The surface that the binder covers on the OmpA family protein of Campylobacter ureolyticus is made of loops and neighbouring helices, with a mixture of hydrophobic, polar and charged side chains. The binder is a helical miniprotein of 63 residues.

Target sequence: MKTKKTQSIELSSDFLFKFASANLSQNGKNEISNLVNKFGKENIKDILVVGHTDLIGSDESNLILSQKRANSVKNEFVKNGISSSKITTKGAGESEPVKECDSSLAKNKLIECLAPNRRVNVDITTY

Starting binder: MPSPEKLKELMEESDIHAIAYIYAIKSKMSLEERKRFVEEVFNLIKSDDDDQYENLKKLLLED

A model of the two together, with the target as the first chain:
């Protein structure tokens, strides 16, 4: 039996989506197409898509947005020829931060500092 | 002067620039002016994206 490989790709939500939206930007659509081409759709066994937000906004809103964003990424993978049965989505909201920022920063600086938390993690398992 | 057209352009180009513009113009508008501004921007976008509308409202209307 061949050993599976899983690669984790962290994508900026600011790049992937239209502003404040779960709809993919053209950059986001291109990025998903590039990933399918890079790994080869015949070589992709499983995909896990996890949406994340920063802490700005309510926990409930962030959970909903992150789930919708993960679903949009899944749908784009499907448009690129990946079977929907291979793709799992999860919205994590703000619950899994990778960056902590000083809350005393000016608002625009705080939003910029929190950028690493506004992400989608894509785990691609290949044959 | 606050410009819905400029915000629409920035929203298409850079989230960070769009957010910076929002904070810069927000202090120059009353709450009623901000409410009108939100509607003007969303009319320019020509979108039925309810999540985007609600998120834009949060950014412009909340202190």
């Amino acid at each position: 039996m061949k050993t599976k490989k899983t690669q984790s790709i962290e994508l900026s939500s600011d790049f992937l989506f239209k502003f404040a939206s779960a709809n993919l930007s053209q950059n986001g659509k291109n990025e998903i197409s590039n990933l399918v081409n890079k790994f080869g759709k015949e070589n992709i066994k499983d995909i896990l898509v996890v949406g994340h937000t920063d802490l700005i906004g309510s926990d409930e809103s962030n959970l909903i947005l992150s789930q919708k964003r993960a679903n949009s990424v899944k749908n784009e993978f499907v448009k690129n020829g990946i079977s929907s049965s291979k793709i799992t989505t999860k919205g994590a909201g703000e619950s899994e931060p990778v960056k902590e920022c000083d809350s005393s920063l000016a608002k625009n600086k705080l939003i910029e500092c929190l950028a690493p938390n506004r992400r989608v993690n894509v785990d691609i398992t290949t044959y | 002067m606050p410009s819905p057209e400029k915000l629409k352009e920035l929203m298409e180009e850079s989230d960070i620039h769009a957010i910076a513009y929002i904070y810069a113009i927000k202090s120059k508008m009353s709450l009623e002016e901000r409410k009108r501004f939100v509607e003007e921007v969303f009319n320019l976008i020509k979108s039925d994206d309810d999540d985007q509308y609600e998120n834009l409202k949060k950014l412009l209307l909340e202190d």

Every structure and outcome here is a computed prediction, with no binding experiment behind it. Each trial mutates the baseline, the best binder so far. The first baseline is the starting design, which cannot be placed reliably on the target.

Trial 1 changes aspartate 15 to glutamate and aspartate 51 to serine. Should the binder carry both, its affinity is predicted to fall. One mutation lengthens an acid in helix 2 and the other removes one from helix 4, but neither design offers trustworthy contacts to explain the decline.

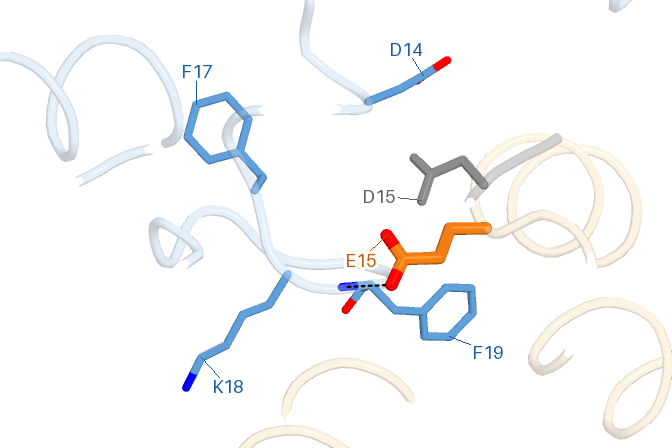
Aspartate 15 to glutamate, with the old side chain gray, the new one orange, and target Asp14, Phe17, Lys18 and Phe19 blue. Throughout, dashed lines are the polar contacts of just the one model drawn; the discussion ignores those that don't recur across predictions.

Given alanine 18 to valine, the trial 2 variant is expected to fall short of the baseline. Valine is bulkier and less suited to a helix, which might disturb helix 2, though the binding mode remains uncertain.

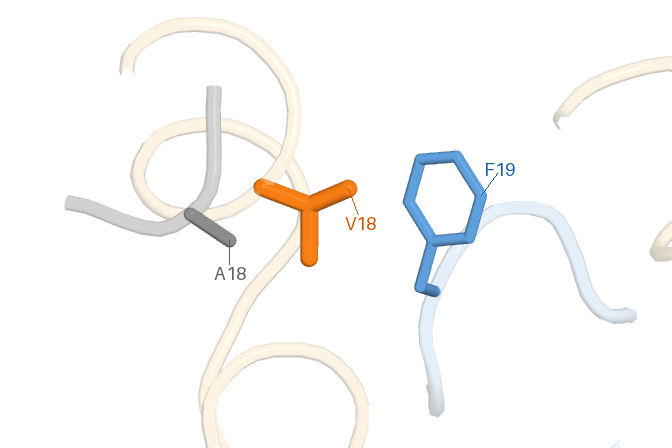
Alanine 18 to valine, with target Phe19.

Trial 3 combines methionine 11 to phenylalanine, in helix 1, with glutamine 52 to lysine, in helix 4. The computed affinity trails the baseline's. Without a dependable pose, we cannot blame either the ring or the added charge.

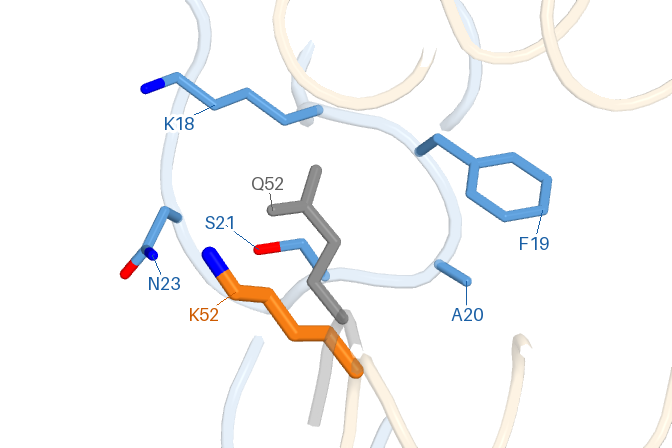
Glutamine 52 to lysine, with target Phe19, Ala20 and Ser21.

In trial 4, the aspartate 15 to proline variant looks, in prediction, neither better nor worse than the baseline. Proline removes a charge and restricts the backbone, but the binder's placement stays unresolved.

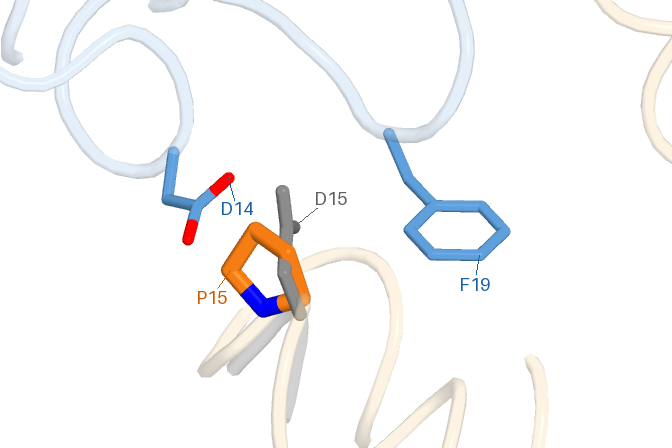
Aspartate 15 to proline, with target Asp14 and Phe19.

Should the binder carry tyrosine 23 to methionine, as in trial 5, its modelled affinity holds about steady. A flexible chain replaces a ring in helix 2, again with no reliable contacts to compare.

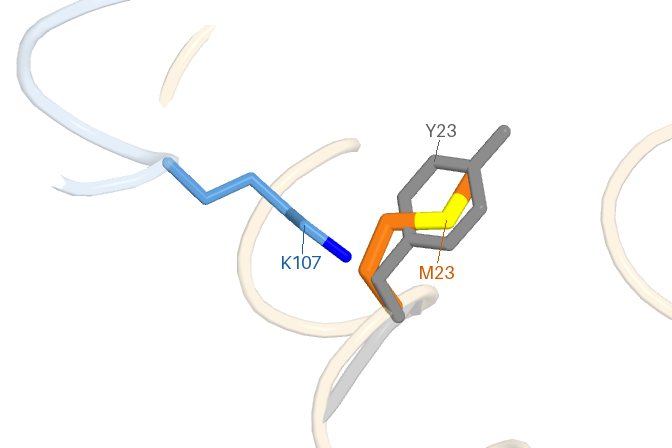
Tyrosine 23 to methionine, with target Lys107 and the old binder laid onto the new pose.

Given asparagine 55 to lysine and leucine 56 to tryptophan, the trial 6 variant is expected to bind less well. Both enlarge side chains in helix 4, but crowding is only a guess without a settled pose. The starting design remains the baseline.

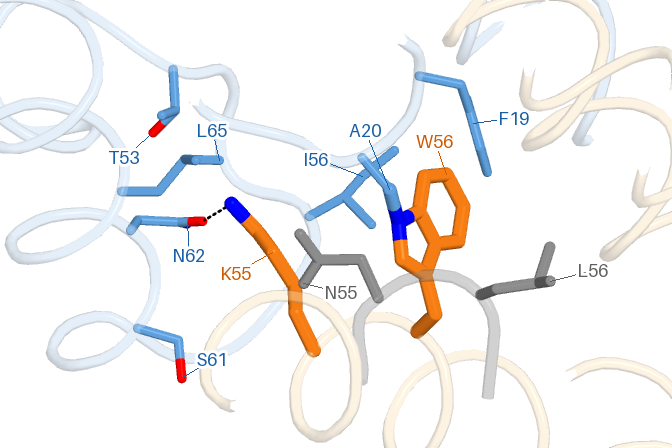
Asparagine 55 to lysine and leucine 56 to tryptophan, with target Phe19, Ala20, Ile56 and Leu65.

Trial 7 pairs isoleucine 19 to leucine with lysine 58 to aspartate. The predicted affinity exceeds the baseline's, and both mutations are kept. A credible pose now appears. From helix 2, binder Leu19 rests against target Phe19, Ile56 and Ile111, a hydrophobic patch well suited to leucine. From helix 4, binder Asp58 hydrogen-bonds to the backbone of target Ser58. Anchoring two helices plausibly fixes the orientation, although the contributions cannot be separated.

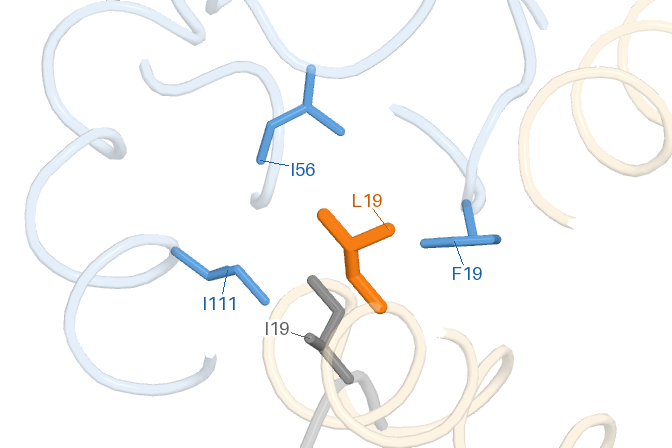
Isoleucine 19 to leucine, with target Phe19, Ile56 and Ile111.

With isoleucine 16 to proline and aspartate 49 to tyrosine, trial 8 looks like a weaker binder in the model. In the baseline, binder Ile16 lies against target Ile111 and Glu112, while the binder's loop residue Asp49 hydrogen-bonds to target Ser21 and Asn23. The variant loses its defined pose. Proline may distort helix 2, tyrosine may break the loop's bonds, or both.

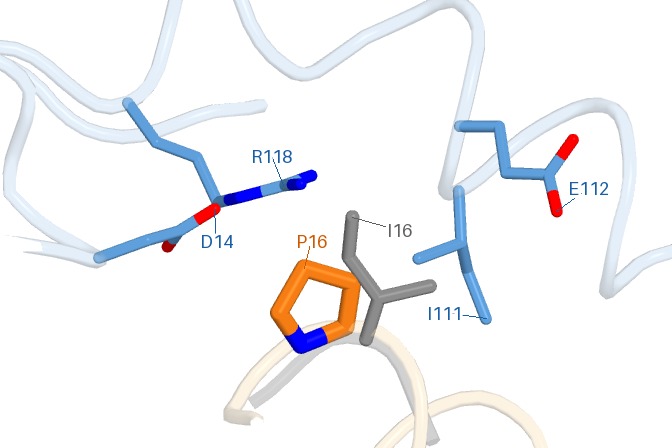
Isoleucine 16 to proline, with target Asp14, Ile111, Glu112 and Arg118.

Trial 9 brings aspartate 15 to proline, isoleucine 16 to methionine, tyrosine 23 to methionine and leucine 44 to alanine. Should the binder carry all four, its predicted affinity rises, making this the new baseline. Binder Asp15 sits close to the like charge of target Asp14. Proline keeps the contacts with target Asp14 and Phe19 while presumably relieving that repulsion. Its neutral result in trial 4 may reflect the lack of a settled interface there.

Binder Met16 still touches target Ile111 and Glu112. Binder Met23 retains target Lys107 but gives up the tyrosine's contacts with Ile56 and Ile111, and position 44, in helix 3, has no lasting contact either way. Elsewhere, binder Leu56 reaches target Phe19 and binder Asp58 adds contacts with target Ser58 and Ser61, while binder Ala20 leaves target Asn108. No single mutation can claim the gain.

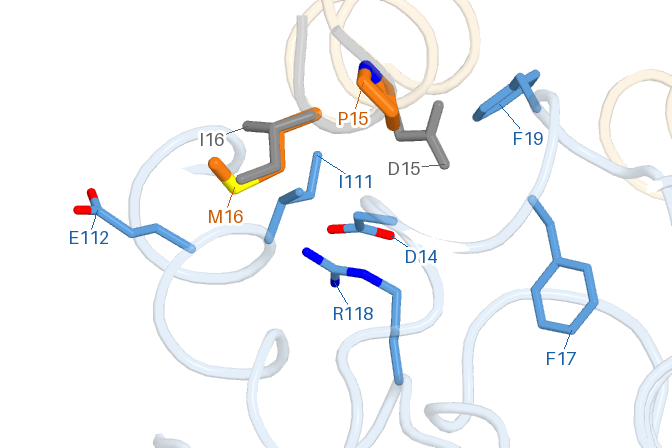
Isoleucine 16 to methionine and aspartate 15 to proline, with target Asp14, Phe19, Ile111 and Glu112.

Given aspartate 51 to asparagine, the trial 10 variant is expected to roughly equal the baseline, so aspartate stays. The amide still touches target Lys68 but forfeits the salt bridge, and binder Leu59 and Glu62 lose target Ile56 and Ser58, respectively. The bridge seems to be worth little, as is common where water competes for surface charges.

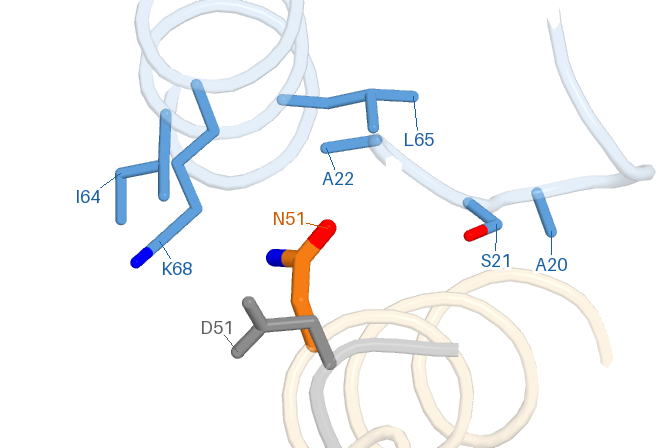
Aspartate 51 to asparagine, with target Ala22, Leu65 and Lys68.

Trial 11 introduces proline 15 to glutamate, arginine 36 to lysine, alanine 44 to leucine and isoleucine 45 to leucine. The modelled affinity trails the baseline's. Binder Glu15 keeps the proline's contacts but returns a negative charge to the vicinity of target Asp14. Binder Ala20 regains target Asn108, and binder Glu62 loses target Ser58. Repulsion is a likely cause, though the helix 3 mutations, which make no persistent target contact, could act through the fold.

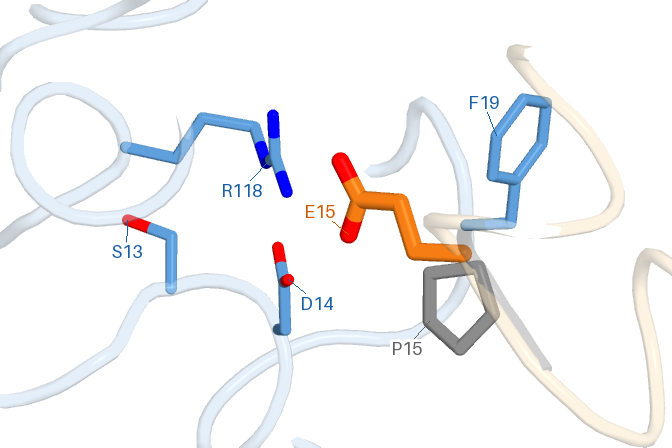
Proline 15 to glutamate, with target Ser13, Asp14, Phe19 and Arg118.

In trial 12, the glutamate 62 to valine variant looks like a better binder by prediction, and becomes the baseline. This loop position goes from resting on target Ser58 to merely grazing it, so the contacts do not explain the improvement.

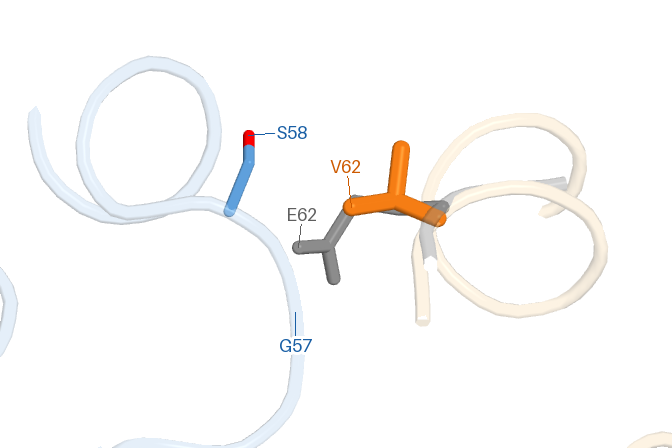
Glutamate 62 to valine, with target Gly57 and Ser58.

Should the binder carry methionine 16 to asparagine and methionine 23 to phenylalanine, as in trial 13, its computed affinity rises sharply. Both are carried forward. Binder Asn16 keeps the contact with target Ile111 and adds a hydrogen bond to target Arg118, a good donor for an amide oxygen. Where methionine reaches only target Lys107, binder Phe23 also covers target Ile56 and Ile111, as the earlier tyrosine does. The polar bond and restored hydrophobic cover may both help, despite binder Leu56 losing target Ala20.

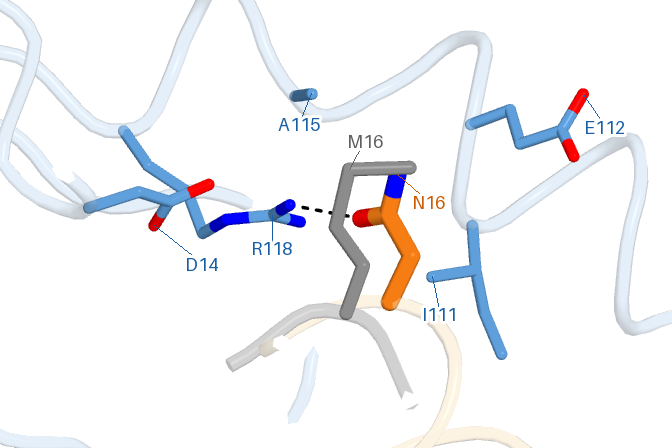
Methionine 16 to asparagine, with target Ile111, Glu112 and Arg118.

Given leucine 19 to serine and phenylalanine 23 to tyrosine, the trial 14 variant is expected to fall far short of the baseline. Both old side chains cover the target's hydrophobic patch, and after mutation the binder has no reliable placement. Tyrosine is compatible with a defined pose in trial 7, so the small, polar serine is the likelier cause, though it is not tested alone.

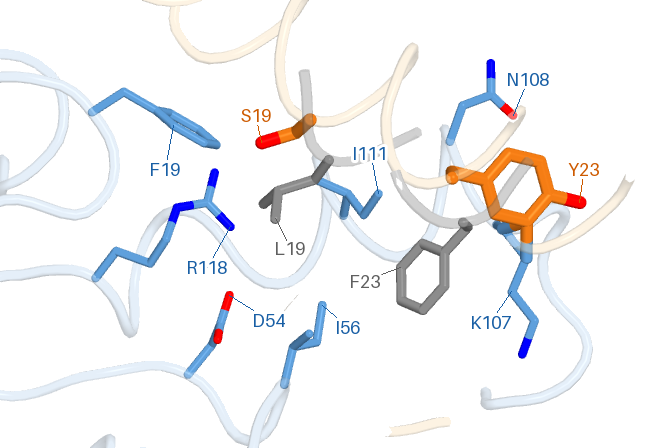
Phenylalanine 23 to tyrosine and leucine 19 to serine, with target Phe19, Ile56, Lys107 and Ile111.

In trial 15, the predicted affinity conferred by aspartate 58 to methionine trails the baseline's by a wide margin. Aspartate hydrogen-bonds to target Ser58, including its backbone, and to target Ser61. Methionine only brushes these serines, and binder Asn55 and Leu59 lose target Leu65 and Ile56, respectively. This lone mutation suggests that the carboxylate's bonds hold helix 4 against the target.

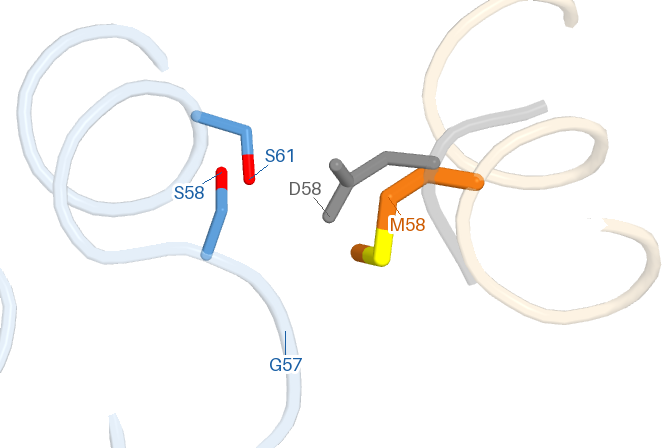
Aspartate 58 to methionine, with target Gly57, Ser58 and Ser61.

Trial 16 combines methionine 11 to isoleucine, alanine 18 to methionine, aspartate 51 to glutamate and aspartate 58 to leucine. The modelled variant looks like a far worse binder. In the baseline, binder Met11 and Ala18 touch target Phe19, and binder Asp51 pairs with target Lys68. Afterwards no dependable pose remains. Losing the hydrogen bonds of binder Asp58 probably contributes, as in trial 15, but the other mutations may also cost something.

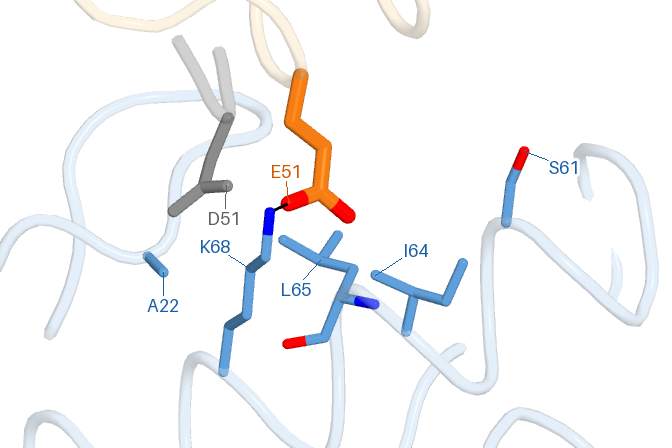
Aspartate 51 to glutamate, with target Ser61, Leu65 and Lys68.

The best design overall comes from trial 13 and is predicted to bind far better than the start. It carries the new residues Pro15, Asn16, Leu19, Phe23, Ala44, Asp58 and Val62.

Final binder: MPSPEKLKELMEESPNHALAYIFAIKSKMSLEERKRFVEEVFNAIKSDDDDQYENLKDLLLVD

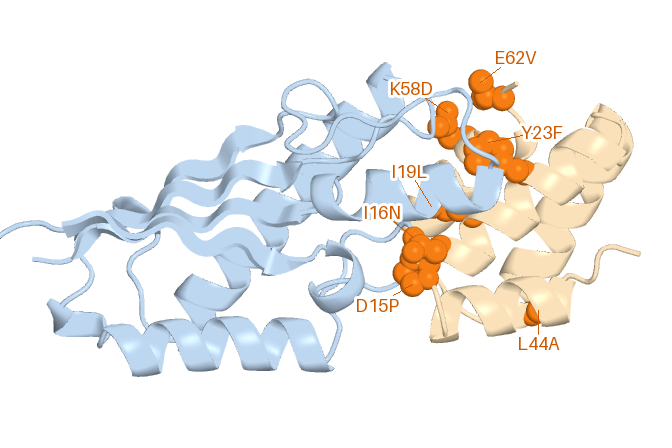
The final complex, with the target pale blue, the binder pale orange, and side chains that differ from the start as orange spheres.

The predictions favor a hydrophobic centre bordered by hydrogen bonds. Leucine at binder position 19 and phenylalanine at 23 together cover target Phe19, Ile56 and Ile111, while binder Met11, Pro15, Ala18, Ile22, Leu56 and Leu59 surround target Phe19. At the border, they favor short polar side chains: aspartate at 58 for target Ser58 and Ser61, and asparagine at 16 for target Arg118. Binder Asp49, Gln52 and Asn55 add hydrogen bonds along the target loop from Phe19 to Asn23. Valine is preferred to glutamate at binder position 62, and the charge at 51 appears dispensable.

The clearest thing to avoid is a hydrophobic replacement for binder Asp58. Valine at 18 also fares worse in the starting design, and the combined mutations caution, less directly, against a small polar residue at 19 or an acid at 15, beside target Asp14.